# Fitting a minibinder to a peptidase's strands and loops

How do you grip a surface where charged side chains and polar backbone mingle with greasy patches? Burying a polar group strips away its water, so a binder must offer a replacement partner while also matching the surface's shape. That is the problem this peptidase S24/S26A/S26B/S26C domain-containing protein poses for an 86-residue minibinder.

Target sequence: MDSRILKVKIKGDSMWPTFNDGDVITCEHYDGQSVSVGDLVVFAHPFKSDVTCVKRVKSLTEKGYFVEGDNPDPLASEDSHNFGPVSKDAISAFKKE

Starting binder: GLITVNNPSSGDPNDSEEEILMMFKYSAKNAATNPKARRRLILMLRKLKDRFSPEKREKIAKIADKIEKDGGMTAEEMIKLIEELQ

Predicted starting complex, target first:
Amino acid sequence: MDSRILKVKIKGDSMWPTFNDGDVITCEHYDGQSVSVGDLVVFAHPFKSDVTCVKRVKSLTEKGYFVEGDNPDPLASEDSHNFGPVSKDAISAFKKE
Amino acid sequence: GLITVNNPSSGDPNDSEEEILMMFKYSAKNAATNPKARRRLILMLRKLKDRFSPEKREKIAKIADKIEKDGGMTAEEMIKLIEELQ
């Protein structure tokens, strides 16, 4: 068993239609690996201390990864339009796509 | 192990006024230079104003209108307006 593999259960609709509420996806523990546009990141919400999110990397910036949910509804999730780029320090897991 | 991620929508029922105001301020930082972020901020202000007292609700509605009408409003100006709600 690879101890760096994590199972991640999705709550909510922010990644619809790619993932549904209750779906379980496989991610890798983040330890500074290269993350590219199109990859998924699991990260701590910048100002909601008990909230962990999963979103798709849409662009790379000097301040971090600009992320968005896959759901086309602009209010279906909080993402980088709301809280800006996600710092590498906030990332706990990722999935190469 | 299994990790559960909670991907809240904008305006999750458990959000406090303080958390909603923080979201407005963070969104404003992006809204001056990102048209999608600007539109999202306007939508959030109009949707979430009803979570506040009637006085703050009126102020939030006016902030949304001002941001929509003044396409050149800076992030600093938007944040200042939002901070007046605190």
């Amino acid at each position: 068993m690879d101890s760096r593999i994590l199972k991640v259960k999705i709550k909510g609709d922010s990644m619809w239609p790619t993932f549904n509420d209750g779906d379980v996806i496989t991610c890798e523990h983040y330890d500074g690996q290269s993350v590219s546009v199109g990859d998924l990141v699991v990260f701590a919400h910048p100002f909601k201390s008990d909230v962990t999110c999963v979103k798709r990397v849409k662009s790379l910036t000097e301040k971090g990864y600009f992320v968005e949910g896959d759901n086309p509804d602009p209010l279906a999730s909080e993402d980088s339009h709301n809280f800006g780029p996600v710092s590498k320090d906030a990332i706990s897991a990722f999935k190469k796509e | 192990g299994l990790i559960t991620v909670n991907n809240p929508s904008s305006g999750d029922p458990n959000d406090s006024e303080e958390e909603i105001l923080m979201m407005f301020k963070y969104s404003a930082k992006n809204a001056a230079t990102n048209p999608k972020a600007r539109r999202r901020l306007i939508l959030m202000l109009r949707k979430l104003k009803d979570r506040f007292s009637p006085e703050k609700r009126e102020k939030i509605a006016k902030i949304a209108d001002k941001i929509e009408k003044d396409g050149g409003m800076t992030a600093e100006e938007m944040i200042k307006l939002i901070e007046e709600l605190q």

Every structure and binding verdict here is computed, not measured. Each mutant is built from, and compared with, the best design so far: the current lead. The starting binder has no reliably predicted position on the target.

## R40A

Q: What does trimming the binder's Arg40, in helix 2, to alanine do?

A: Predicted affinity barely moves. Neither version docks convincingly, leaving no contacts to compare, and the starting design stays.

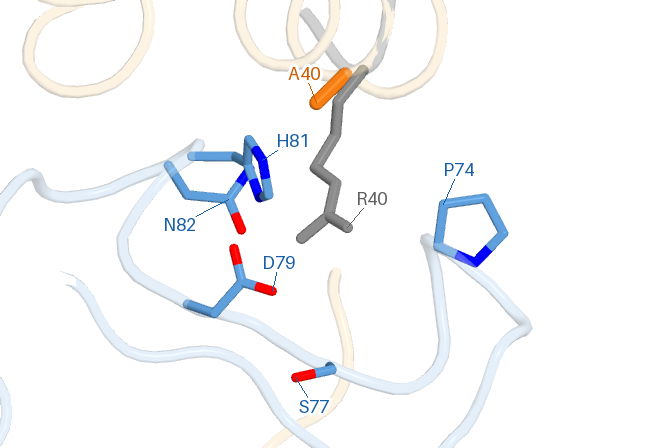
R40A with target Pro74, Ser77, Asp79, His81 and Asn82 (old side chain gray, new orange, target blue). Throughout, dashed lines are the polar contacts of just the one model drawn; the text counts only contacts that most of the models share.

## S10A, M22L and N30I

Q: What if S10A in a loop joins M22L and N30I in helix 1?

A: Predicted affinity rises sharply, making this the current lead. A defined pose appears: Ala10 touches target Leu75 and hydrogen-bonds to it backbone to backbone, Leu22 meets target Phe47, and Ile30 rests on target His81 and Gly84. Added nonpolar surface plausibly helps, though no single mutation can claim the credit.

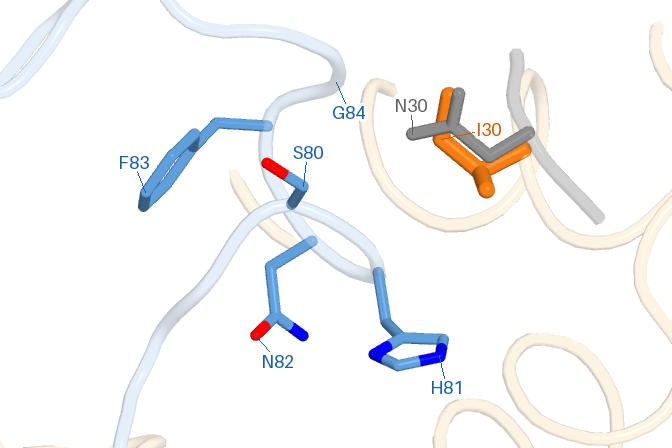
N30I beside target Ser80 through Gly84.

## L2W, S9Q and I30N

Q: How do L2W in the binder's strand, S9Q in its loop and the reversal I30N fare?

A: Predicted affinity falls. Trp2 reaches more target residues and Gln9 keeps touching target Ala76. Asn30 trades packing for hydrogen bonds to the target backbone, and binder Ser27 loses a bond to target Asn82. Position 30 may prefer a nonpolar side chain.

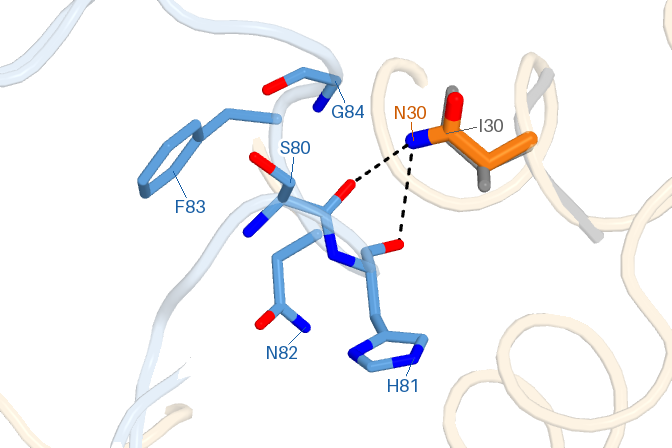
I30N beside target Ser80 through Gly84.

## S9L, N34K and K36G

Q: What about two loop mutations, S9L and N34K, with K36G in helix 2?

A: The mutant loses predicted affinity. Leu9 still meets target Ala76 and Lys34 leans on target Phe66, but Gly36 gives up a salt bridge to target Glu68 and contact with His81. That loss may matter, as may vanished backbone bonds to target Lys11 and Asn82.

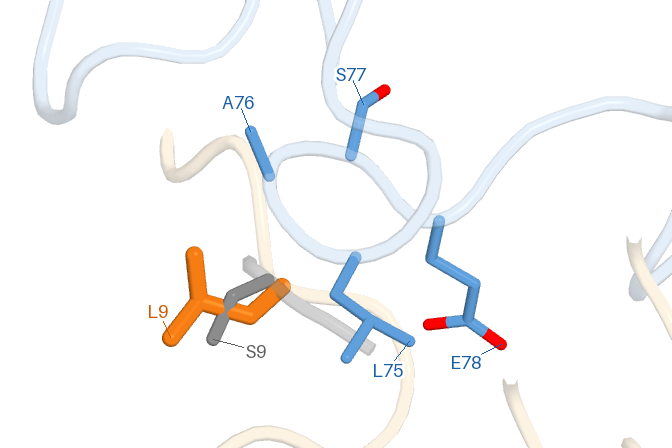
S9L near target Leu75 through Glu78.

## Y26T

Q: What happens when helix 1's Tyr26 becomes threonine?

A: Predicted affinity climbs steeply, and Y26T joins the current lead. Like tyrosine, Thr26 touches target Phe47, but it also hydrogen-bonds to the backbone of target Asn82. The shorter side chain probably puts its hydroxyl where a partner is waiting.

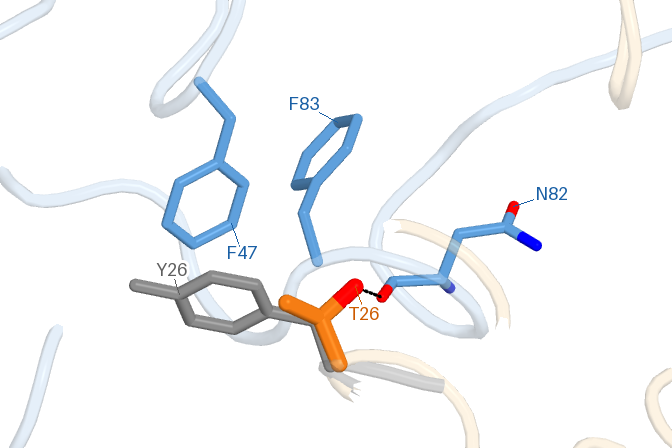
Y26T with target Phe47, Asn82 and Phe83.

## V5A, D15Y and R39Y

Q: How does V5A in the strand combine with D15Y in a loop and R39Y in helix 2?

A: A large fall in predicted affinity follows. Ala5 keeps its backbone bonds but packs less widely. Tyr15 exchanges a salt bridge to target Lys48 for packing and hydrogen bonds, Tyr39 only grazes target Pro74, and binder Ala10 loses its bond to target Leu75. These effects cannot be separated.

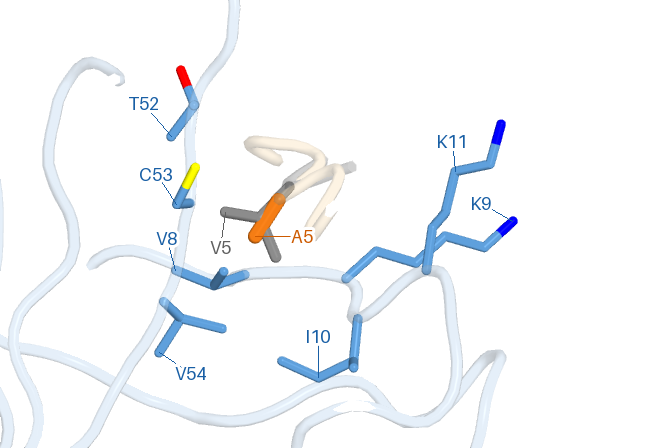
V5A among target Val8 through Lys11 and Thr52 through Val54.

## N7W and K47R

Q: What comes of N7W in the loop and K47R in helix 2?

A: Predicted affinity drops. Arg47 touches target Leu75 as lysine did. Trp7 covers more surface but forfeits asparagine's hydrogen bond to the backbone of target Val54, which the extra packing may not repay.

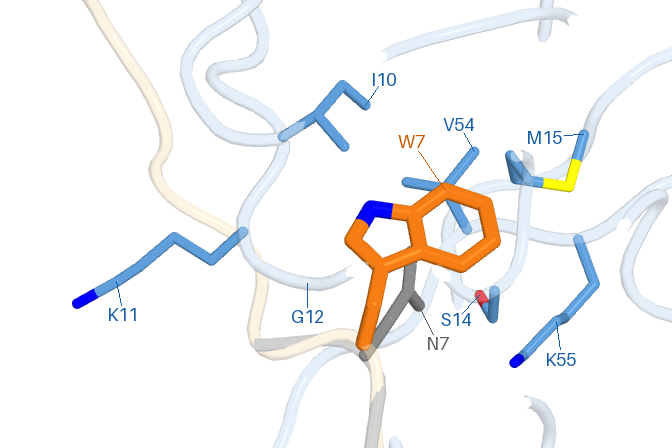
N7W near target Ile10, Lys11, Ser14, Met15 and Val54.

## I3F, V5I and R40E

Q: Suppose I3F and V5I enlarge the strand's side chains while R40E reverses a charge?

A: Predicted affinity plunges. The strand residues keep their backbone bonds, with shifted packing. Arg40 had formed salt bridges with target Glu68 and Asp79; Glu40 instead puts negative charge beside Asp79, a likely source of repulsion.

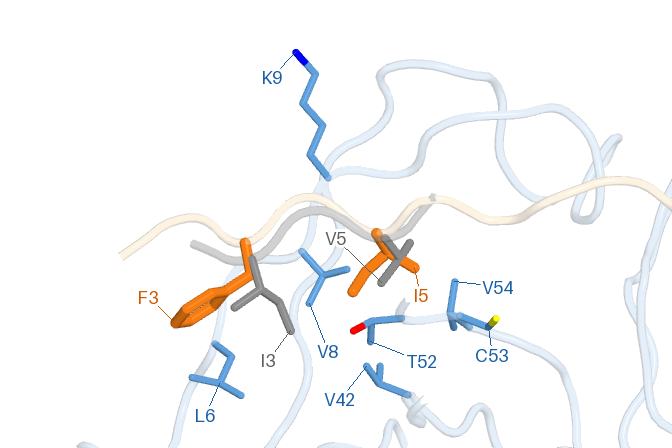
V5I and I3F near target Leu6, Val8 and Thr52 through Val54.

## N6Y and R40V

Q: And an uncharged replacement, R40V, alongside N6Y in the loop?

A: Again predicted affinity falls sharply. Tyr6 retains its backbone bond to target Thr52, but Val40 makes none of arginine's salt bridges or hydrogen bonds. This acidic region seems to need a positive partner.

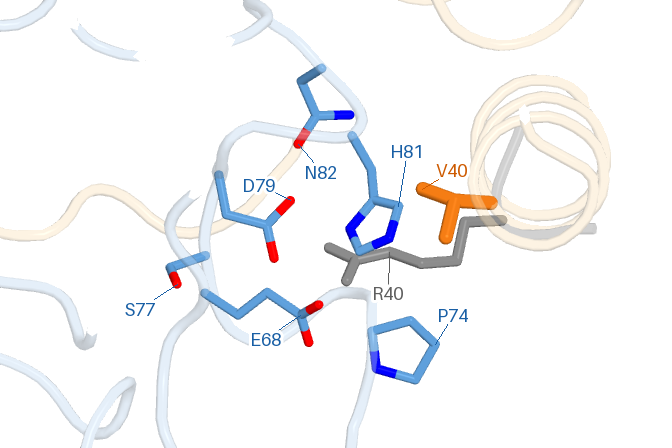
R40V with target Glu68, Pro74, Ser77, Asp79, His81 and Asn82.

## I3D, T4W and N7W

Q: What do I3D and T4W in the strand do together with N7W?

A: They lower predicted affinity. Both tryptophans find packing, but Asp3 loses its backbone bonds to target Lys7 and Lys9, and binder Gly1, Val5 and Trp7 lose backbone bonds too. Aspartate is a poor strand former and may loosen the pairing.

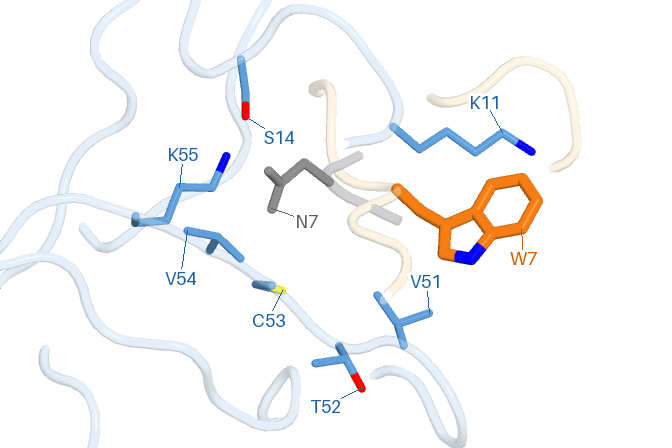
N7W near target Lys11, Ser14 and Val51 through Lys55.

## S9D, L22Y and L43W

Q: How does the binder take S9D in the loop, with L22Y and L43W in the helices?

A: Predicted affinity collapses, and the pose becomes uncertain. Ser9 had touched target Ala76, Leu22 target Phe47, and Leu43 target Pro74 and Leu75. Bulk or charge could be responsible, but no reliable contacts remain to tell us.

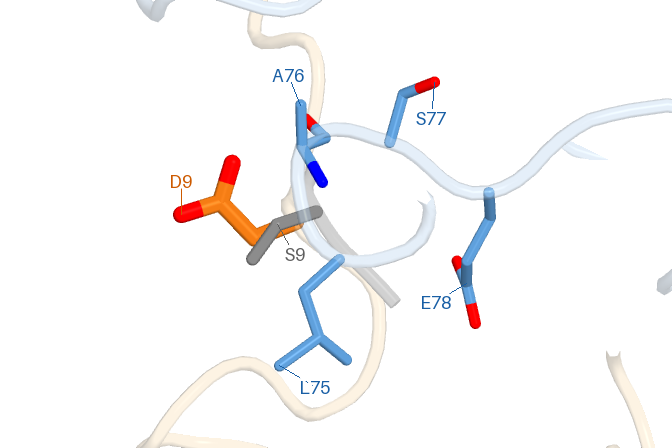
S9D with target Leu75 through Glu78.

## L2W

Q: What does L2W do alone?

A: Predicted affinity holds about level, so Leu2 stays. Tryptophan keeps contact with target Lys7 and adds Val24, without evident benefit. This suggests its earlier companions, S9Q and I30N, were the likelier trouble.

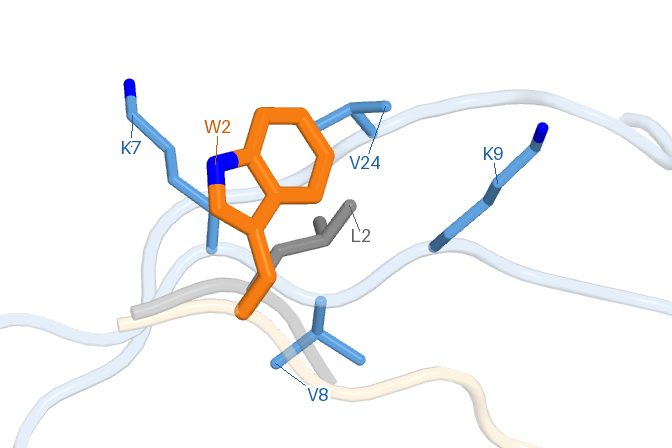
L2W beside target Lys7, Val8, Lys9 and Val24.

## T4S

Q: What if the strand's Thr4 sheds a methyl group to become serine?

A: There is little change in predicted affinity, and Thr4 is kept. Serine leaves target Lys11 and merely brushes Lys9 and Thr52, so threonine's contact appears dispensable.

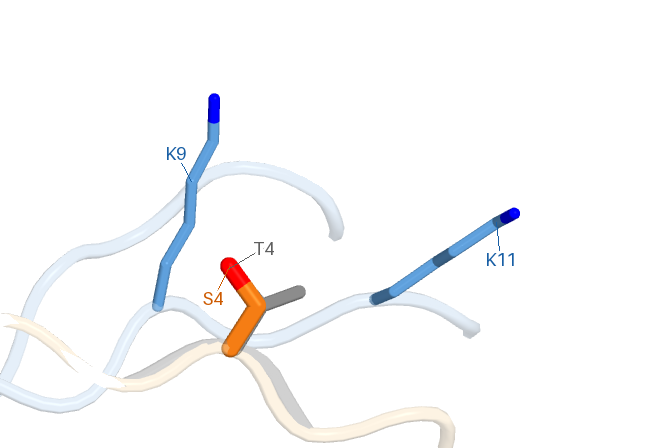
T4S beside target Lys9 and Lys11.

## V5A and R40K

Q: How does V5A fare when paired with R40K?

A: Predicted affinity rises, and both enter the current lead. Lys40 loses the salt bridge to target Glu68 but keeps that to Asp79, still bonds to the target backbone at Pro74 and Ser77, and adds a hydrogen bond to Asn82. Ala5 preserves strand pairing with less packing. Lysine may fit better, but neither mutation is tested alone.

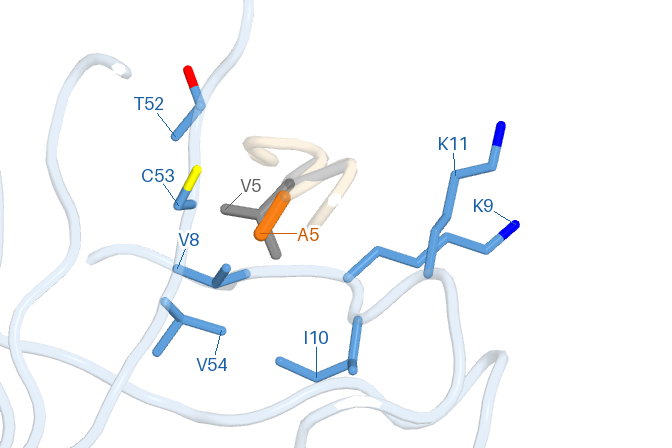
V5A facing target Val8 through Lys11 and Thr52 through Val54.

## G1Y and A10L

Q: What follows from enlarging two loop residues through G1Y and A10L?

A: Predicted affinity falls steeply. Tyr1 adds contact with target Leu6, and Leu10 with target Glu78. However, binder Ser9 leaves target Ala76 and binder Lys40 loses its bond to target Pro74, perhaps because the bulk displaces them.

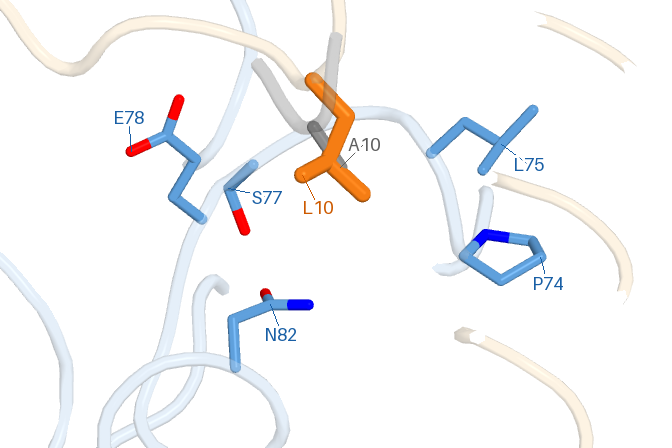
A10L near target Pro74, Leu75, Ser77, Glu78 and Asn82.

## G1Q, S27Q and I30G

Q: What about G1Q at the terminus, plus S27Q and I30G in helix 1?

A: The drop in predicted affinity is large. Gln1 adds contact with target Leu6, but Gln27 loses serine's hydrogen bonds to target Asn82, and Gly30 abandons target His81 and Gly84. Glycine may also destabilize the helix.

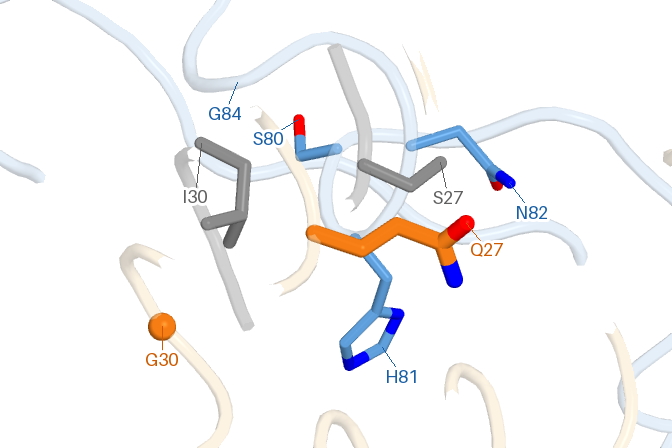
S27Q and I30G with target Ser80, His81, Asn82 and Gly84.

## A5F and I30E

Q: How do an aromatic ring in the strand, A5F, and an acid in helix 1, I30E, perform?

A: Predicted affinity tumbles. Phe5 gains packing against target Val8, Val42 and Thr52, while Glu30 still touches target His81 and Gly84. The contacts don't explain the loss; crowding or a partly buried charge might.

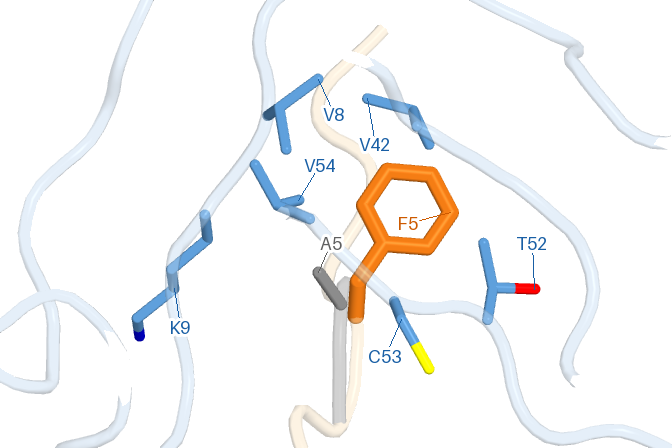
A5F among target Val8, Lys9, Val42 and Thr52 through Val54.

## What this target wants

The best design carries V5A, S10A, M22L, Y26T, N30I and R40K, with a confidently modelled interface and far higher predicted affinity than the start.

Final binder: GLITANNPSAGDPNDSEEEILLMFKTSAKIAATNPKARRKLILMLRKLKDRFSPEKREKIAKIADKIEKDGGMTAEEMIKLIEELQ

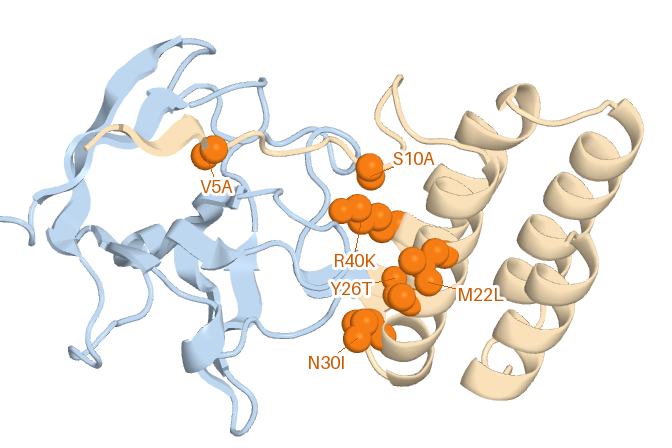
The final complex, with the target pale blue, the binder pale orange and mutated side chains as orange spheres.

The predictions favor a binder strand whose backbone pairs with target Lys7, Lys9 and Lys11, using a strand former at position 3 and a compact side chain at 5. In the following loop, they favor Asn7 for hydrogen bonding and a small Ala10 against target Leu75.

On the helices, they favor short hydroxyl-bearing residues at binder positions 26 and 27 beside target Asn82, and nonpolar Ile30 over target His81 and Gly84. Positive charges at binder positions 36 and 40 complement target Glu68 and Asp79, while binder Asp15 meets target Lys48.

They disfavor acidic or nonpolar replacements at position 40 of a docked binder, glycine at helical contacts, and bulk that costs hydrogen bonds. Most of these preferences are inferred from combined mutations, but the clearest single lesson, Y26T, favors a smaller side chain that keeps its packing and finds a polar partner.